Editing a minibinder against a spore coat protein U domain

The target is a spore coat protein U domain-containing protein from Alphaproteobacteria.

Target sequence: MIGAILALVPSFAYSASGIVPFRGEVMSTCAITVDRAGTLAISPDYTILSSTQSGGMAGQVSILASGVGYSVSTSAPASFSSAPPTGNSHVTFASIYSASGATTALNVPGTTMTPLVSGLTDLSVDLTATKSSGVFQSGTYAADVIVTCE

Starting binder: DKELVEKFYDRLKEKMPDVEISIKAEDRKKGLRVELYVENPVGNTVSMIINNLPEQDIDMLVDFVDSKLQ

This is the structural model for those sequences.
């Protein structure tokens, strides 16, 4: 004779669920280095100093982006950082850039943003300074273009 | 943050023991902004601006600097 052992324990079985949060962050970098300073050359009528004139050279910049979401642009200066007297009178500046490597773009107006592809992008940066009145006098001229990765 | 900058410096020195290094760092909303200047004994230089410095990218950036020093 085997006695049945019935435990009258109410089963409180009910489904339970919990939220286990997971968080992650994908971070990336944009690094800029100048490989070569540009050279401005004078036009025959002495009204233009430009890297695109005969004897001029574009500036060269390397940009390394480890991920996506960065864009590049350039900013032309408002004036020469160094010039002979009157060298900054009646002058305007324009920059353009071209990109090759991971990112390609041709003759982009300086302030126009170009999205960067991840990897190494080479920029060629041109600067043109134009006298609207008078001519560039002899002497040494210097100007800076700002390259921004944001 | 200072620990990340110290790690970057140490990795630069590990890869390029004979260089002079100047690092200026600024905490920014989007991450650490770094201005780097490196000069080797023969006078080749690198000036680099880094808009964000995640720890995972340090070795890639060190190799990039090395490639530019010649």
């Amino acid at each position: 004779m085997i006695g049945a052992i019935l435990a009258l324990v109410p089963s409180f079985a009910y489904s339970a669920s919990g939220i286990v949060p997971f968080r992650g962050e994908v971070m990336s970098t944009c690094a800029i280095t100048v490989d070569r300073a540009g050279t401005l050359a004078i036009s025959p009528d002495y009204t233009i100093l430009s890297s695109t004139q005969s004897g001029g050279m574009a500036g060269q910049v390397s940009i390394l982006a480890s991920g996506v979401g960065y864009s590049v642009s350039t900013s032309a200066p408002a004036s020469f950082s160094s010039a002979p007297p009157t060298g900054n009178s009646h002058v305007t500046f324009a920059s353009i850039y071209s990109a090759s490597g991971a990112t390609t773009a041709l003759n982009v107006p300086g302030t126009t943003m170009t999205p960067l592809v991840s990897g190494l992008t080479d920029l060629s940066v041109d600067l043109t300074a134009t006298k609207s009145s008078g001519v560039f006098q002899s002497g040494t001229y210097a100007a800076d273009v700002i390259v921004t990765c944001e | 943050d200072k620990e990340l900058v110290e790690k970057f410096y140490d990795r630069l020195k590990e890869k390029m023991p004979d260089v002079e290094i100047s690092i200026k760092a600024e905490d920014r909303k989007k991450g650490l902004r770094v201005e780097l200047y490196v000069e080797n004994p023969v006078g080749n230089t690198v000036s680099m601006i880094i808009n964000n410095l995640p720890e995972q990218d340090i070795d890639m950036l060190v190799d990039f600097v090395d490639s530019k020093l010649q």

All structures and outcomes here come from computed predictions, not from measurements of binding.

Round 1. The starting binder is the first template, the design to beat. What follows from S to T at position 47, in its third strand, and F to A at position 64, in its second helix? Result: The variant comes out far behind in the prediction. Binder F64 rests against target A31, T33, S62, L64 and L120, whereas alanine only grazes L64. Position 47 also loses its backbone hydrogen bond to target T33. Removing the large ring probably leaves a gap, though either edit could contribute.

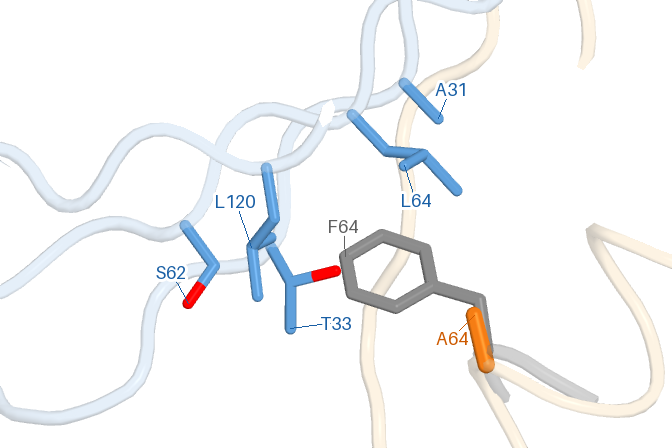
F to A at position 64 near target A31, T33, S62, L64 and L120, with the old side chain gray, the new one orange and target residues blue. In every panel, a dashed line is a polar contact in that particular model; the text goes by what most predictions agree on, which may be fewer bonds.

Round 2. How do the helix edits D to S at position 57 and L to K at position 61 fare? Result: A much weaker binder is expected. In the template, D57 hydrogen-bonds to target S66 and the T29 backbone, and L61 lies against T29. The variant cannot be placed reliably, so its contacts are unknown. Serine may be too short, and lysine's charge may be costly to bury.

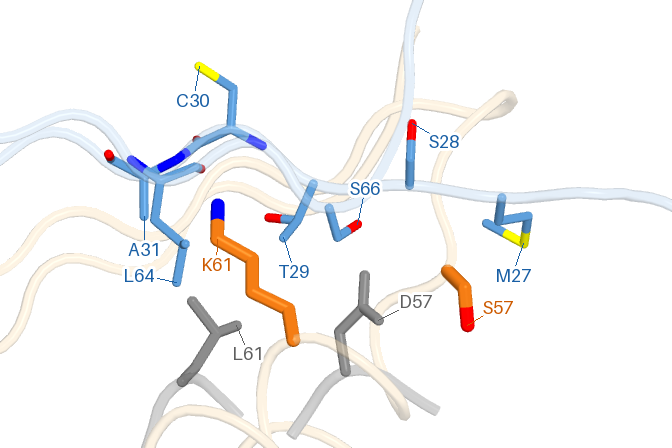
L to K at position 61 and D to S at position 57, overlaid on the template's pose near target T29, L64 and S66.

Round 3. What about I to V at strand position 50, with N to D at position 52 in the following loop? Result: This is a far poorer predicted binder. Valine still touches target A31. Aspartate trades a hydrogen bond to the target's S28 backbone for one to Y70. Elsewhere, binder S47 and D57 lose hydrogen bonds and F64 leaves target A31, suggesting a small shift across the interface.

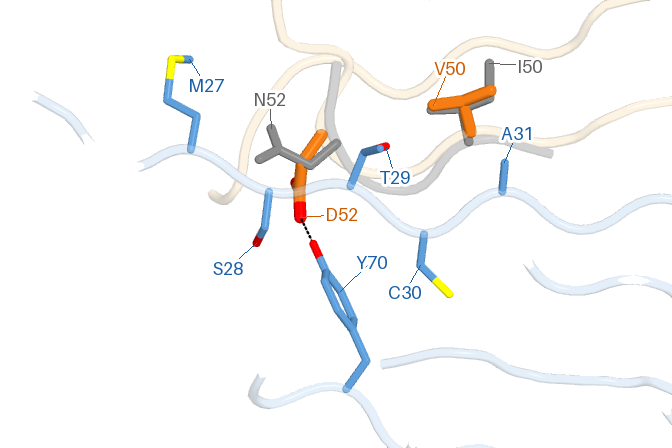
N to D at position 52 and I to V at position 50, near target S28, T29, A31 and Y70.

Round 4. What happens with I to V at position 49, N to L at position 52 and D to T at position 57? Result: The design falls behind in the prediction. Strand residue 49 keeps its backbone pairing with target I32. Leucine cannot make asparagine's side-chain bond to target S28, and threonine touches T29 without aspartate's bonds to T29 and S66. These missing polar links are a plausible cause.

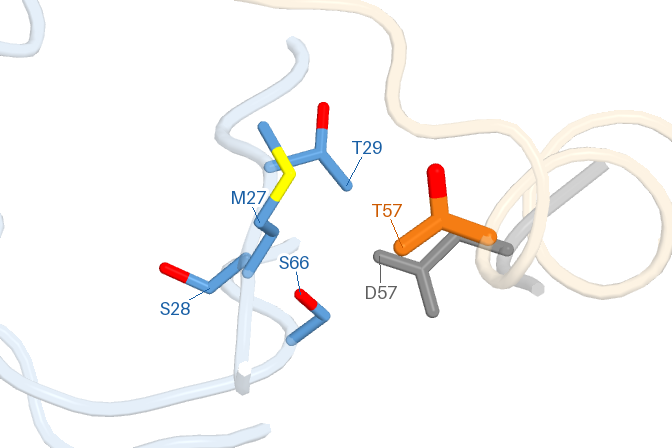
D to T at position 57, with target M27, S28, T29 and S66.

Round 5. What comes of M to L at position 48, M to N at position 60 and L to Q at position 61? Result: Predicted binding is much weaker. No dependable arrangement of the complex emerges. In the template, strand residue M48 covers target A31 and T33, while helix residues M60 and L61 meet L64, S66 and T29. Polar amides may be poor substitutes on this greasy helix face.

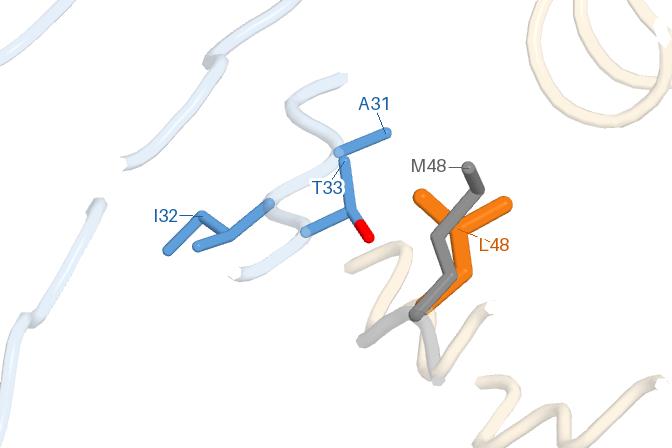
M to L at position 48, beside target A31, I32 and T33.

Round 6. How does the binder take I to M at position 49, I to V at position 50 and M to S at position 60? Result: It comes out far behind in the prediction. M49 adds contact with target I32 and V50 still meets A31, but the small S60 loses methionine's hold on target L64 and S66. That loss may matter, although valine at 50 is also shared with round 3.

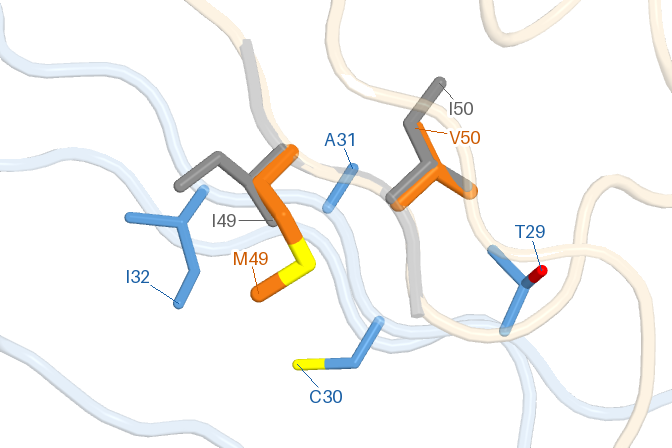
I to M at position 49 and I to V at position 50, along target T29, C30, A31 and I32.

Round 7. What do M to L at position 48 and N to S at position 52 do together? Result: They give a poorer predicted binder. Leucine adds target I32 to the A31 and T33 contacts, but serine lacks the bond to S28. Binder N51 and D57 also lose their bonds to the backbones of target C149 and T29, respectively. The extra packing apparently does not make up for this.

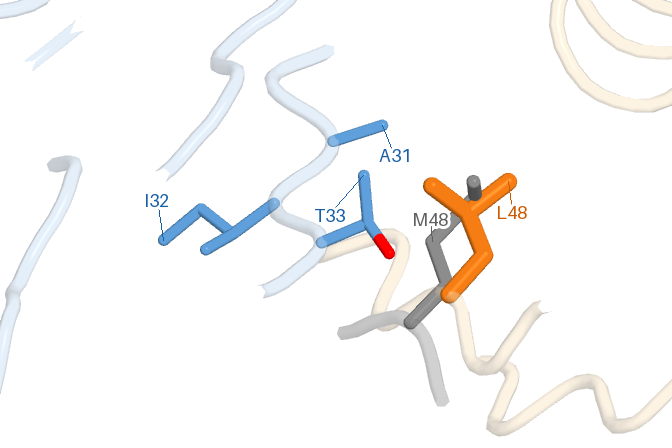
M to L at position 48, with target A31, I32 and T33.

Round 8. What is the effect of M to T at position 48, N to D at position 52 and P to Q at loop position 54? Result: The variant comes out ahead in the prediction and becomes the template. T48 hydrogen-bonds to target T33, and D52 to Y70 in place of S28. Q54 keeps proline's contacts with target M27 and S28 and adds a backbone hydrogen bond to T29. Proline has no backbone NH to donate, which may explain the gain, but no edit is isolated.

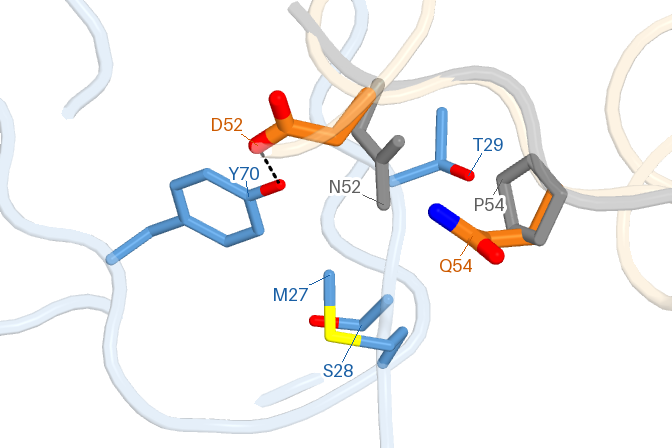
N to D at position 52 and P to Q at position 54, near target M27, S28, T29 and Y70.

Round 9. What changes with T to M at position 48 and Q to L at position 54? Result: The prediction is about level, and the template stays. Methionine swaps the hydrogen bond to target T33 for packing against A31 and T33. Leucine retains all of glutamine's contacts, including the backbone bond to target T29, which suggests that position 54 does not need an amide side chain.

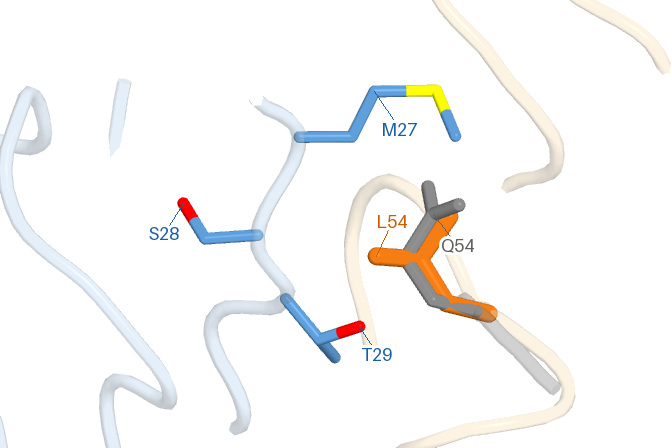
Q to L at position 54, beside target M27, S28 and T29.

Round 10. How do I to W at position 49 and D to N at position 52 perform? Result: A stronger binder is expected, and both edits enter the template. Tryptophan keeps the backbone pairing with target I32, and its broad ring reaches V34. Asparagine gives up target Y70 and regains the bond to the S28 backbone, which its amide can donate and aspartate cannot. Either change could account for the gain.

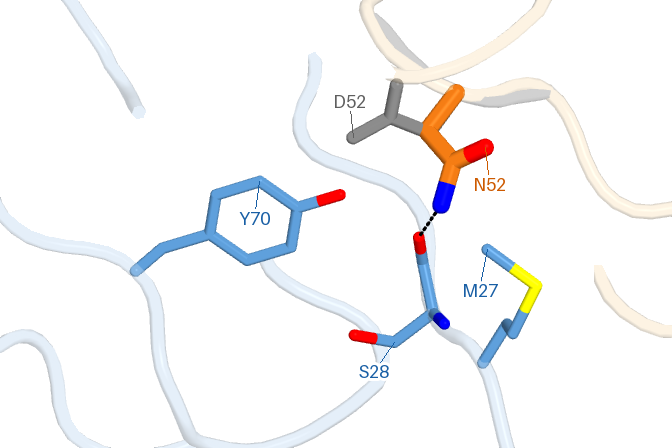
D to N at position 52, with target M27, S28 and Y70.

Round 11. What follows from L to E at loop position 53 and F to Y at position 64? Result: This is a much poorer predicted binder. The model finds no trustworthy placement for it. Binder L53 only brushes target T29, but its replacement introduces a charge. Tyrosine adds a hydroxyl to the ring nestled against target L64 and L120, where it may lack room or a partner.

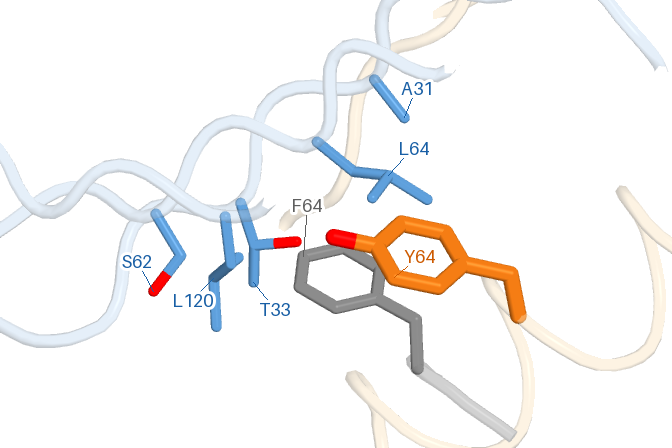
F to Y at position 64, among target A31, T33, S62, L64 and L120.

Round 12. What about V to L at strand position 46, D to N at position 57 and M to V at position 60? Result: The variant lands far behind in the prediction. L46 makes fuller contact with target T33. N57, however, loses the hydrogen bonds to target T29 and S66, while the shorter V60 leaves S66 and hardly reaches L64. The helix seems to need aspartate's acceptor oxygens, methionine's length, or both.

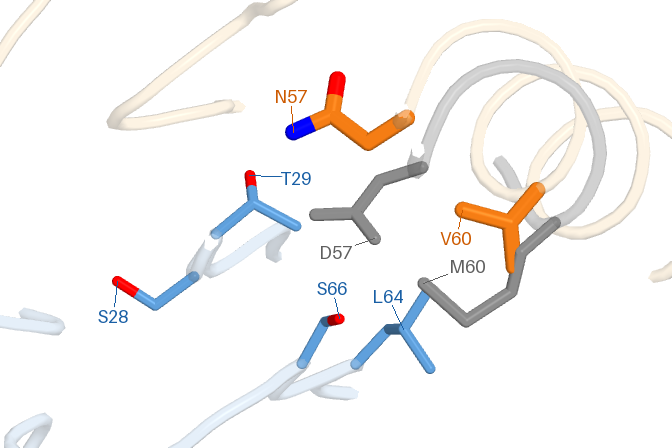
D to N at position 57 and M to V at position 60, near target S28, T29, L64 and S66.

Round 13. How do F to W at position 64 and K to N at position 68, near the helix's end, fare? Result: Binding is expected to be much weaker. The variant's position on the target is uncertain. Template K68 forms a salt bridge with target D35 and a hydrogen bond to S62; the short, neutral asparagine cannot supply that charge pairing. Tryptophan may also crowd the space phenylalanine fills.

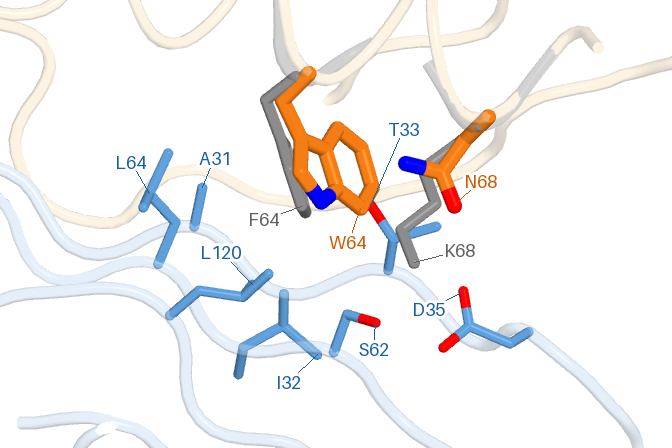
F to W at position 64 and K to N at position 68, overlaid on the template's pose near target T33, D35, S62, L64 and L120.

Round 14. What comes of N to F at strand position 51 and F to I at position 64? Result: The design is a poorer predicted binder. F51 preserves the backbone pairing with target C30 but cannot hydrogen-bond to the C149 backbone. Isoleucine keeps target L64 while losing T33, S62 and L120, so it probably fills that patch less well than a flat ring.

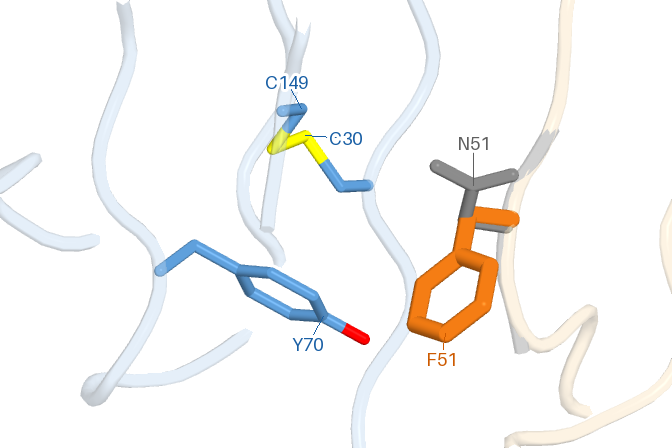
N to F at position 51, with target C30, Y70 and C149.

Round 15. What happens with I to Q at position 50, D to E at position 57 and M to F at position 60? Result: The prediction puts the variant far behind. It has no reliable docked structure to inspect. Glutamine brings polarity to a residue facing target A31, while glutamate and phenylalanine add bulk near T29, L64 and S66. Any of these could spoil the fit.

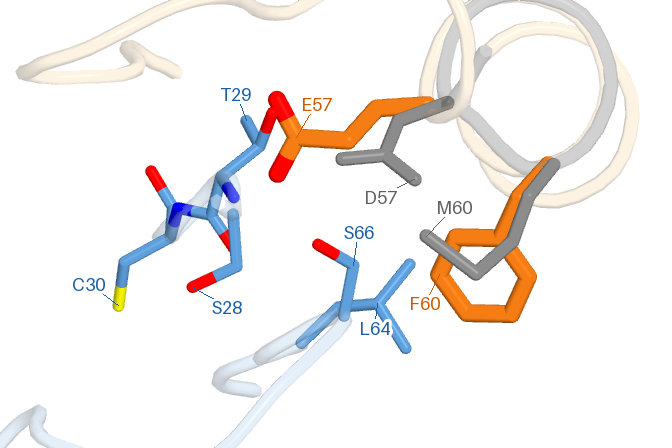
D to E at position 57 and M to F at position 60, overlaid on the template's pose near target T29, L64 and S66.

Round 16. What do T to L at position 48, Q to N at helix position 56 and D to E at position 57 bring? Result: A far weaker binder is predicted. Leucine lies against target A31, I32 and T33, but the shortened N56 loses its bond to the M27 backbone. E57 still hydrogen-bonds to target T29 and S66, yet loses the T29 backbone, and binder Q54 loses its bond there too. Side-chain length appears to matter in this polar cluster.

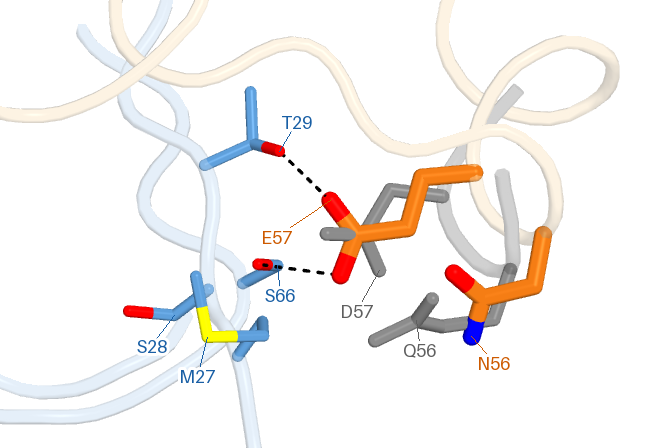
D to E at position 57 and Q to N at position 56, near target M27, S28, T29 and S66.

Round 17. How does the binder respond to T to M at position 48 and L to M at position 61? Result: It is a better predicted binder and takes over as the template. M48 again covers target A31 and T33. Where L61 touched only target T29, the longer, flexible M61 also reaches A31 and L64. Since restoring M48 brought no net gain in round 9, M61 is the likelier contributor, though the accompanying residues differ.

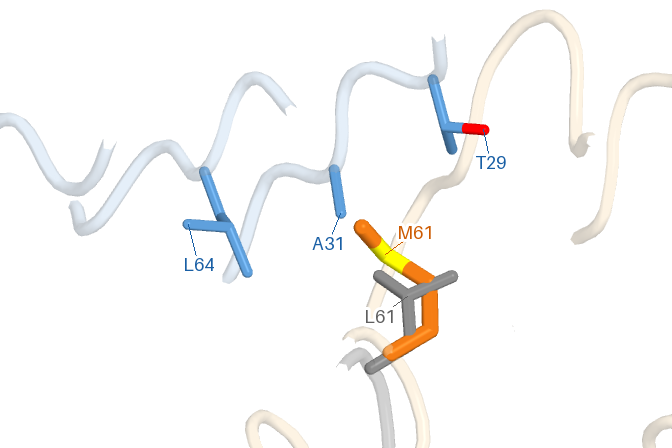
L to M at position 61, with target T29, A31 and L64.

Round 18. What is the effect of N to Q at position 52 and K to H at position 68? Result: The variant comes out behind in the prediction. Q52 keeps the bonds to target S28 and T29 and adds one to Y70. Histidine hydrogen-bonds to target D35 and S62 but, being mostly neutral, forms no salt bridge. The lost charge pairing may outweigh the new bonds.

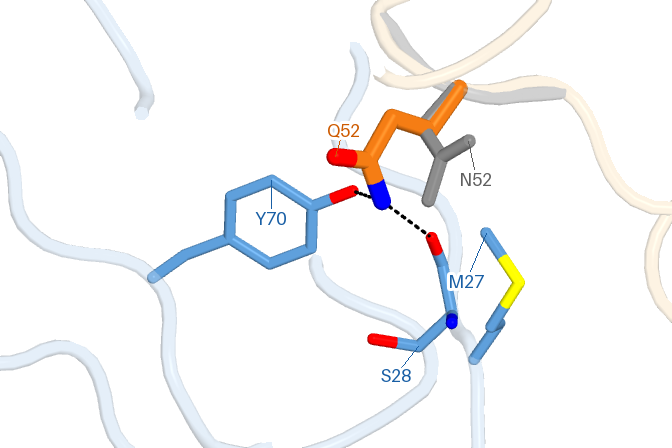
N to Q at position 52, beside target M27, S28 and Y70.

Round 19. What follows from Q to F at position 56 and M to F at position 60? Result: This variant is expected to be a much weaker binder. F56 cannot bond to the target's M27 backbone and merely skims that residue. F60 keeps target L64 but loses S66, and binder Q54 loses its bond to T29. The rigid rings may push the neighbouring loop out of place.

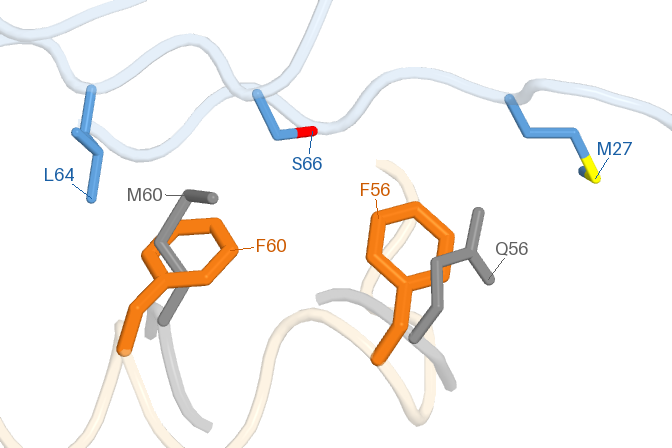
M to F at position 60 and Q to F at position 56, near target M27, L64 and S66.

The best design overall is the template from round 17, a far better predicted binder than the start, with a confidently modelled interface. Its net edits are I to W at position 49, P to Q at position 54 and L to M at position 61.

Final binder: DKELVEKFYDRLKEKMPDVEISIKAEDRKKGLRVELYVENPVGNTVSMWINNLQEQDIDMMVDFVDSKLQ

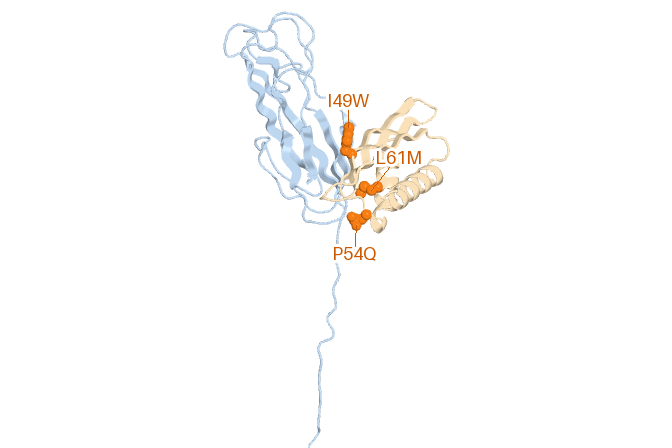
The final complex, with the target pale blue, the binder pale orange and side chains that differ from the start as orange spheres.

For this target, the predictions favor a binder strand whose positions 49 and 51 pair backbone to backbone with target I32 and C30. Along it they favor methionine or threonine at 48, isoleucine at 50 and asparagine at 51 to reach target C149. Tryptophan suits position 49, although its contact with target V34 is not consistently present.

Against target M27, S28 and T29, they favor well-placed hydrogen bonds: asparagine at 52, a free backbone NH at 54, glutamine at 56 and aspartate at 57. On the helix they favor flexible methionines at 60 and 61 and phenylalanine at 64, covering the patch around target A31, L64 and L120, with lysine at 68 opposite target D35.

Every variant that replaces binder I50, D57, M60, F64 or K68 falls behind in the prediction, as does every one with leucine at 48 or a polar residue at 61. Because the edits always come in groups, these are patterns to avoid, and the cost of each single edit remains uncertain.